Engineer: The target is protein-glutamate methylesterase from Bacteroidales.

Target sequence: MKHEALVIGGSAGSFRVIANLLEVLSGYLSIPVFLCLHRLKQVRKGFEETLANISSLTLTEPFDKEKIKAGRIYLAPANYHMLIENKKMIALSIDDPIQYSRPSIDICFASAAEVYKQGSLAILLSGGNQDGTEGIAAVKRLGGYTIVQDPADCEISTMCESAINLTIPDQILTIREIIEFVSLL

Starting minibinder sequence: DKKDLLKKLEEEFEKFEKLFEELQKEFKGDNEEERRLAHEADNLVDEVWILYLAGKRGKVDTEMIKEFIDVVEFMIEELEEMLEELRQ

Predicted complex (target, then binder):
């Protein structure tokens, strides 16, 4: 496998796809997964527990400076930006929201791209704003592999359209094709 | 009790969805507060769907459901206040 990390980003309309992805991710996966979803700050613990109950892999919200382990899913905490600081460590930030959101997909994707370069694999899903556009561009520019959900297949296509308008991704895939791609990792 | 809480959540969520749909017809589209509230409301929709999925699989406890009921009720109040202001 040439991939060293998987980053997944999404907002409105993406969570049903996320549930399917969490179910198909292999229990033998040898790379870390960074999951960055636009989330309500008012839901403190229920969301993490809900996703962890669906996932076959260990899924947790990291604390600041948490060690990165292979085969784990790190869910960006509500009201914090999640950054991949290096291949061994996650950092959390309270910098201003981007497009009304902490976490920001742009920050998560760009920081992962700086660390993993050509080893990064990024998937951008449905959403209603432009967050993720610069992140996909950064992953592509730094040699990573970029997948964007087909806008015609998105419940809310704004996020994916914005990303494609700035950067030609390596693949534009439907939900079914993304699920199949992820199942083979 | 869990079944009763899920039914309560469903009732409150339907009220929220109808109110949000109504509010979106009143949005003018150039107000930062309207855009922030719309973003947060869209996020709530997705988070509730995830909770429903987990609940149908028997993987959710009553405290998680109560938290979501509280959040939905909070958002209903925010939407009602915004709608009242827009109609004045």

Analyst: All structures and outcomes here are computed, with no experimental confirmation.

Engineer: Binder loop residue Asp61 sits near the target's Glu49. Is the binder weaker or stronger with Asp61Asn?

Analyst: Stronger, by prediction, so this mutant becomes the parent. Asn61 only grazes Glu49, so the gain probably comes from removing repulsion between negative charges.

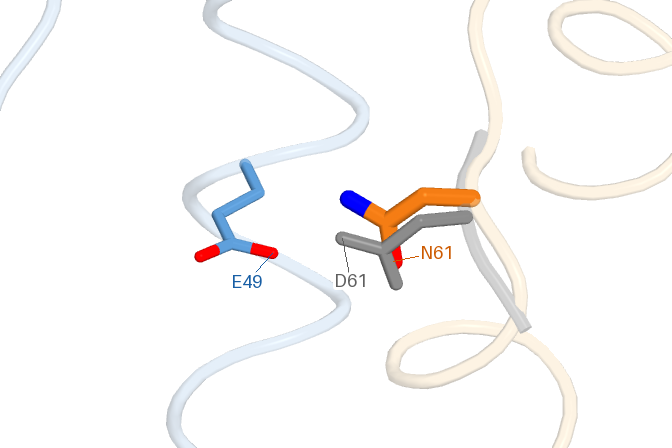
Asp61Asn beside target Glu49, with the old side chain gray, the new one orange and the target blue. Throughout, dashed lines are the polar contacts of just the one model drawn; the discussion ignores those that don't recur across predictions.

Engineer: In binder helix 2, Asp46 touches target Ala12 and Phe15 and hydrogen-bonds to Gly13's backbone. Glu63, in helix 3, has no steady partner. Is Asp46Glu+Glu63Arg likely to be stickier?

Analyst: Yes, predicted stickier, and both mutations carry forward. The longer Glu46 adds a hydrogen bond to target Phe15's backbone, despite nearing the target's acidic Glu155. Arg63 forms a salt bridge with target Glu49. Either could explain the gain.

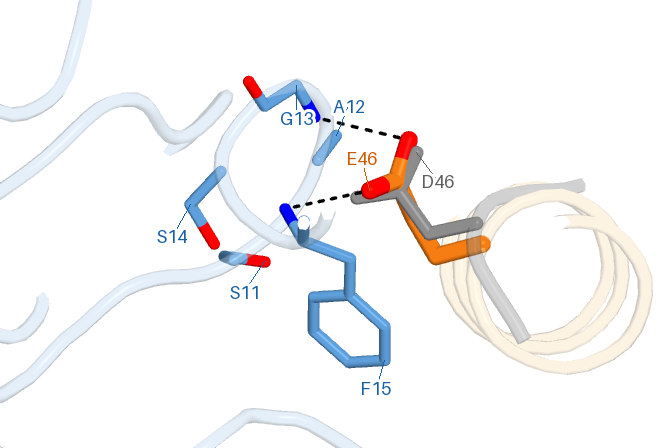
Asp46Glu with target residues Ser11 through Phe15.

Engineer: Binder Glu67, in helix 3, rests on target Val43 and hydrogen-bonds to the backbone of Arg44 and Gly46. Does Glu67Tyr help or hurt?

Analyst: It hurts predicted binding badly, so the parent stays. Tyr67 keeps the Val43 contact and bonds to target Gln42's backbone, but loses the original hydrogen bonds, which probably depend on a well-placed carboxylate.

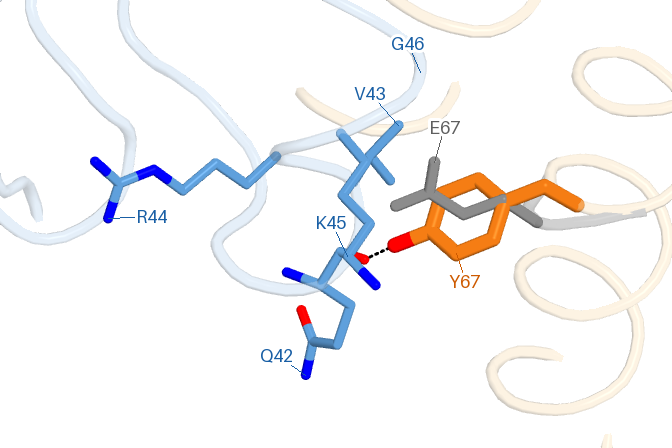
Glu67Tyr with target residues Gln42 through Gly46.

Engineer: Binder Ala54, in helix 2, brushes target Thr50 and Ile54. Is binding up, down or flat after Ala54Glu?

Analyst: Far down in the prediction. The mutant has no reliable placement on the target, so its contacts are unknown. This partly hydrophobic spot may not accommodate a larger, charged side chain.

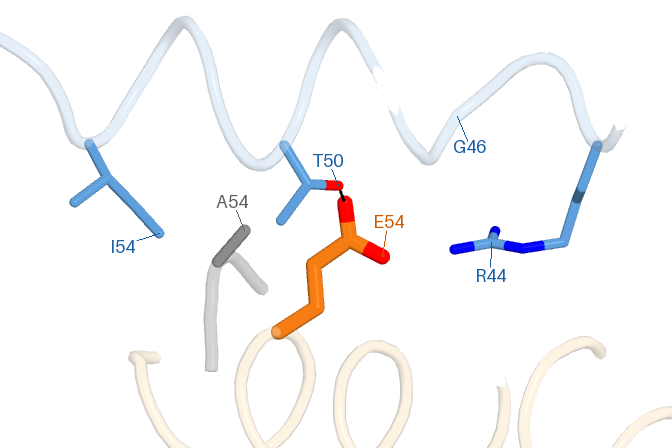
Ala54Glu with target Arg44, Gly46, Thr50 and Ile54.

Engineer: Binder His39, in helix 2, lies against target His38 and Tyr100, while Arg63 pairs with target Glu49. Would His39Asn+Arg63Lys bind better or worse than the parent?

Analyst: Much worse, as modelled. Neither new residue holds a steady contact. Asparagine lacks the ring for packing against aromatics, and lysine lacks arginine's broad bonding group, so either change could be responsible.

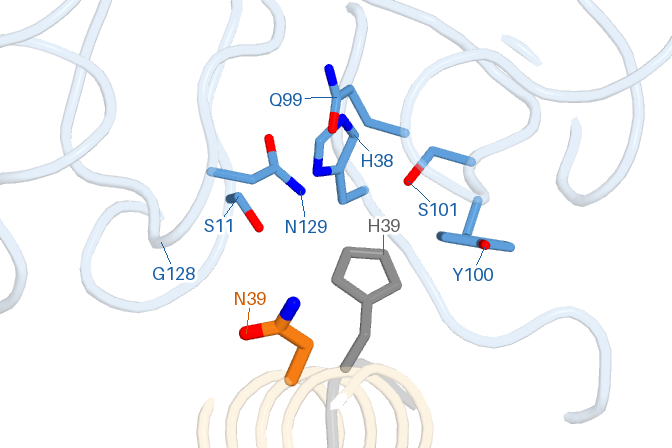
His39Asn with nearby target residues, including His38 and Tyr100.

Engineer: Binder Glu67 holds the target backbone at Arg44 and Gly46, and Val71, a turn along, touches target Gln42 and Val43. Weaker or stronger with Glu67Asp+Val71Thr?

Analyst: Predicted weaker. Asp67 keeps the Gly46 bond but trades the Arg44 backbone bond for a salt bridge, and Thr71 also shifts to Arg44. Both leave Val43, as does binder Phe68. The new charge pair apparently cannot repay those losses.

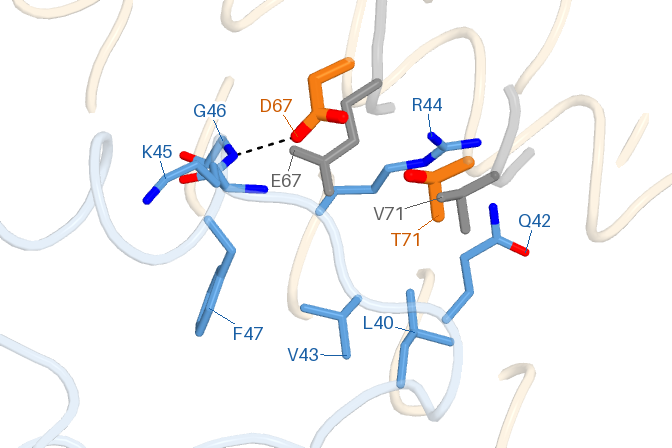
Glu67Asp+Val71Thr with target residues including Gln42, Val43, Arg44 and Gly46.

Engineer: Binder Leu44, in helix 2, leans on target Leu40. Is Leu44Gly likely to make the binder stickier?

Analyst: No, it is expected to be far less sticky. Gly44 hardly reaches Leu40, and binder Glu40 and Asn43 lose that contact too. Glycine probably both strips away hydrophobic packing and loosens the helix.

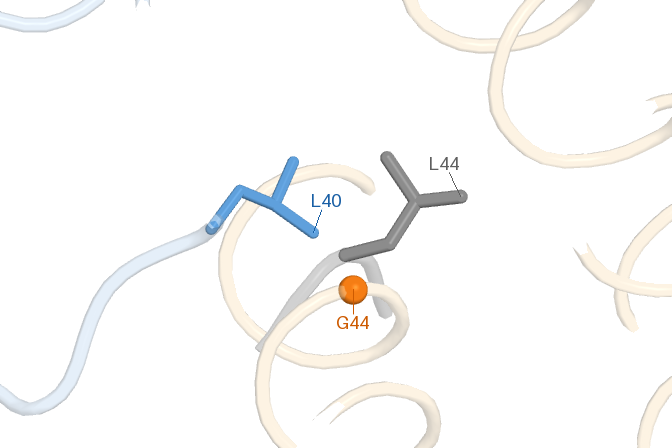
Leu44Gly beside target Leu40.

Engineer: Binder Glu47, in helix 2, contacts target Arg39 and Phe47 and hydrogen-bonds to Leu40's backbone. Met75, in helix 3, skims that leucine. Does Glu47Trp+Met75Phe help or hurt?

Analyst: It hurts greatly in the prediction, leaving no trustworthy bound arrangement. The rings may crowd the site, and tryptophan cannot bond as a carboxylate does, but the mutations' effects can't be separated.

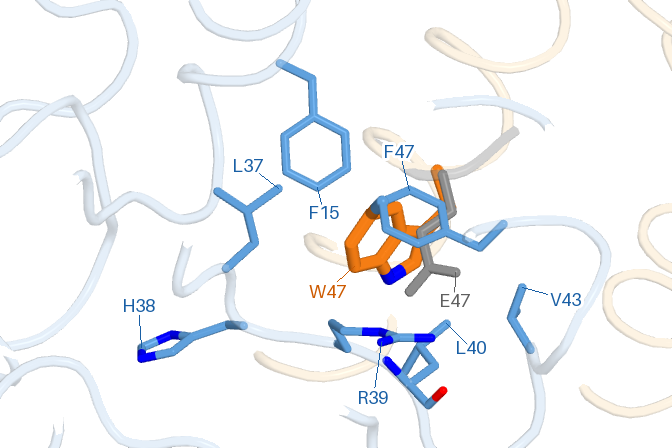
Glu47Trp with target residues including Phe15, Arg39, Leu40 and Phe47.

Engineer: Binder Leu53, in helix 2, scarcely reaches target Ala19 and Ile54. Up, down or flat after Leu53Tyr?

Analyst: Predicted binding goes up, making this the new parent. Tyr53 settles against target Ala19, Ile54 and Glu23, and hydrogen-bonds to Glu23. The ring seems to fill space that leucine leaves open, while its hydroxyl suits the polar edge.

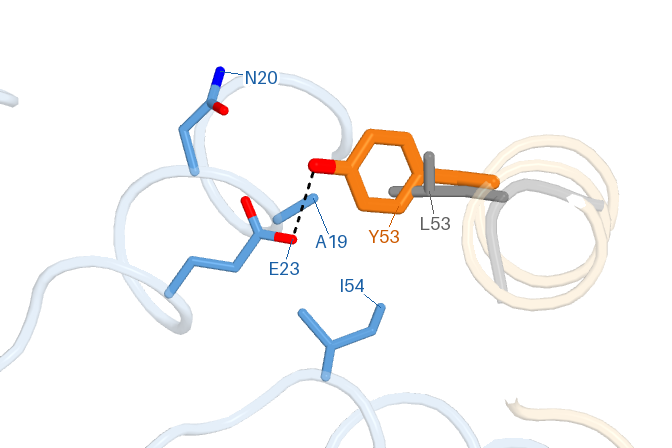
Leu53Tyr with target Ala19, Asn20, Glu23 and Ile54.

Engineer: Binder Asp42, in helix 2, touches target Ala12, and Met64, in helix 3, lies across target Glu49 and Thr50. Would Asp42Leu+Met64Leu bind better or worse than the parent?

Analyst: Far worse, by prediction. Leu42 still touches Ala12, while Leu64 keeps Glu49 but exchanges target Thr50 for Gly46. These modest shifts don't explain so large a drop.

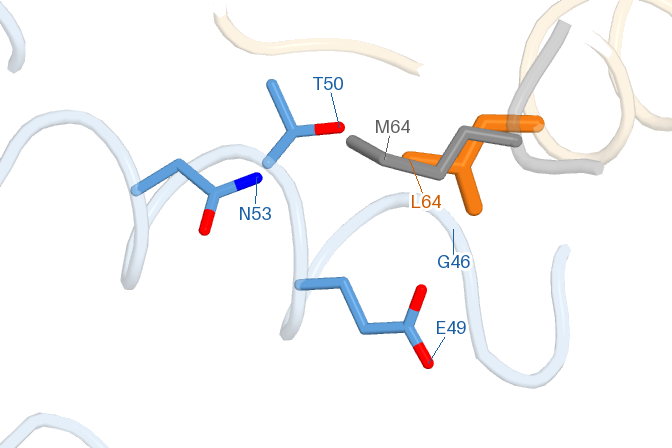
Met64Leu with target Gly46, Glu49, Thr50 and Asn53.

Engineer: Binder Arg35, in helix 2, rests against and hydrogen-bonds to target Tyr100. The binder's loop residue Lys59 touches target Asn53 and bonds to it through its own backbone. Weaker or stronger with Arg35Gln+Lys59Gln?

Analyst: Much weaker, as computed. Gln35 keeps the same contacts, and Gln59 keeps the backbone bond but loses the packing. Removing positive charges from an already acidic binder may matter, though the cause is unclear.

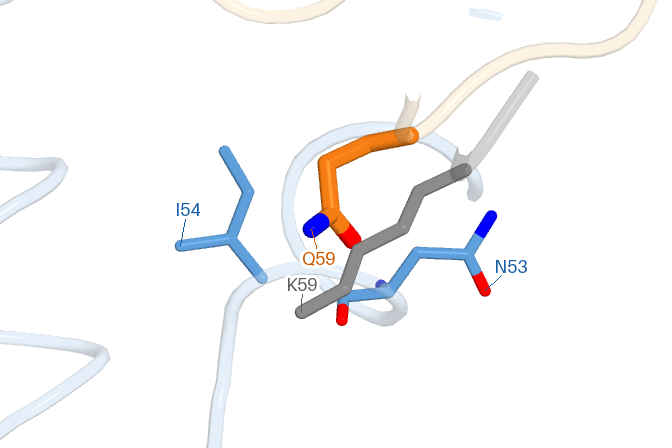
Lys59Gln with target Asn53 and Ile54.

Engineer: Binder Glu47 now touches target Phe15, Arg39 and Phe47 and still bonds to Leu40's backbone. Binder Ala54 sits against target Ile54. Is Glu47Met+Ala54Pro likely to be stickier?

Analyst: No, predicted far less sticky. Met47 adds packing with target Leu40 and Val43 but gives up the hydrogen bond. Pro54 loses Ile54 and may distort helix 2. Either loss could outweigh the extra packing.

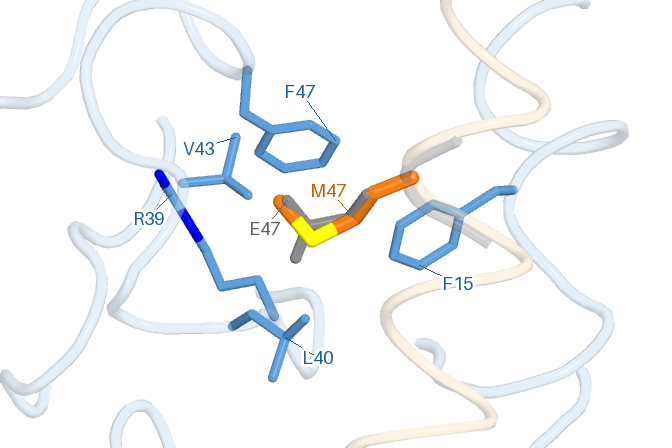
Glu47Met with target Phe15, Arg39, Leu40, Val43 and Phe47.

Engineer: Binder Glu40, in helix 2, lies against target Leu40. Does Glu40Gln help or hurt?

Analyst: It hurts predicted binding. Gln40 still touches Leu40, so the contacts don't explain it. The negative charge may suit this stretch of the target, which includes the basic Arg39 and Lys41.

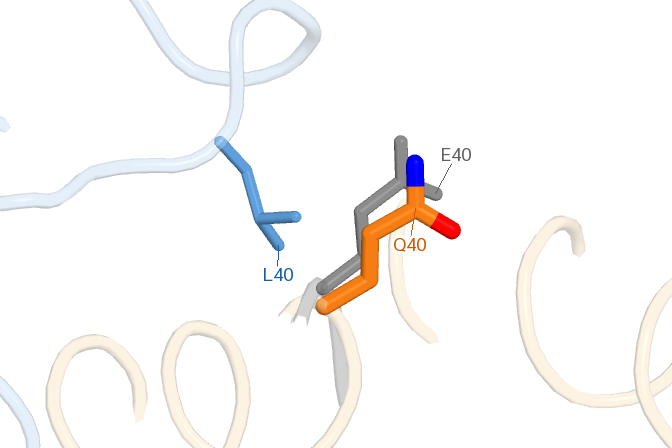
Glu40Gln beside target Leu40.

Engineer: Binder Met64 still spans target Glu49 and Thr50. Up, down or flat after Met64Leu alone?

Analyst: Down, as modelled. Leu64 again swaps target Thr50 for Gly46, suggesting that flexible, unbranched methionine fits better. The drop is smaller than with Asp42Leu+Met64Leu, so Asp42Leu probably adds its own cost in that pair.

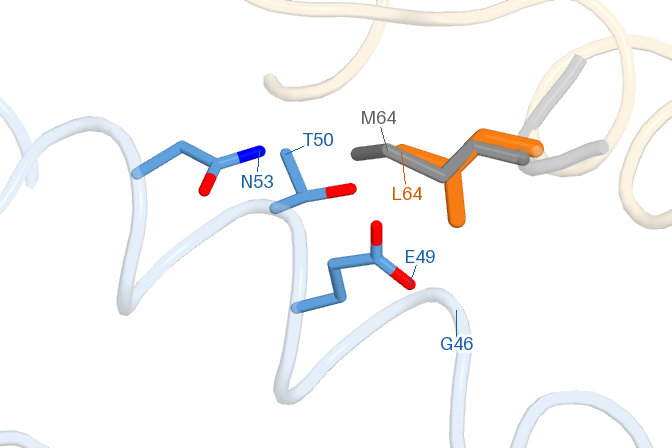
Met64Leu with target Gly46, Glu49, Thr50 and Asn53.

Engineer: Binder Arg35 hydrogen-bonds to target Tyr100, and binder Glu47 to target Leu40's backbone. Would Arg35Val+Glu47Val bind better or worse than the parent?

Analyst: Far worse, by prediction. Val35 still touches Tyr100, and Val47 meets target Val43 and Phe47, but neither forms a hydrogen bond. Binder Arg36 and His39 also leave Tyr100. Valine is probably too short and nonpolar at one or both positions.

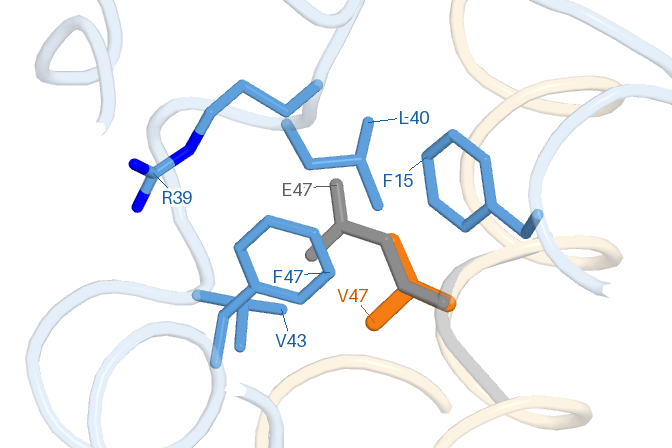
Glu47Val with target Phe15, Arg39, Leu40, Val43 and Phe47.

Engineer: Which design is best overall?

Analyst: The one carrying Asp46Glu+Leu53Tyr+Asp61Asn+Glu63Arg. It is predicted to bind far better than the start, with a confidently modelled interface.

Final sequence: DKKDLLKKLEEEFEKFEKLFEELQKEFKGDNEEERRLAHEADNLVEEVWILYYAGKRGKVNTRMIKEFIDVVEFMIEELEEMLEELRQ

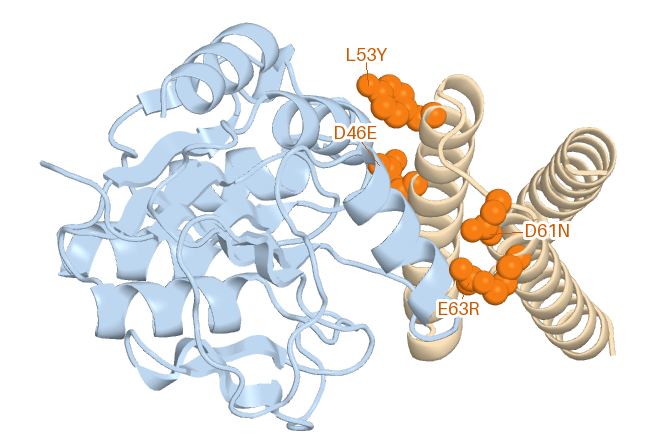
The final complex, with the target pale blue, the binder pale orange and the mutated side chains as orange spheres.

Engineer: What does this target want from a binder?

Analyst: The predictions favor glutamates that reach the target's backbone: binder Glu46 at Gly13 through Phe15, Glu47 at Leu40, and Glu67 at Arg44 and Gly46. The case is clearest for Glu67, since the other positions change only in paired mutations.

They also favor fitted packing, with binder Leu44 on target Leu40, tyrosine at 53 reaching target Glu23, a small alanine at 54 beside target Ile54, and methionine at 64 over target Thr50. Near target Glu49, they prefer a neutral residue at 61 and possibly arginine at 63. Binder Glu40 is best kept acidic, and paired mutations tentatively support keeping Arg35 and His39 against target Tyr100, along with binder Asp42 and Lys59.

They argue against placing an acid beside target Glu49, putting glycine or probably proline in helix 2, and trading hydrogen bonds to the target's backbone for hydrophobic bulk.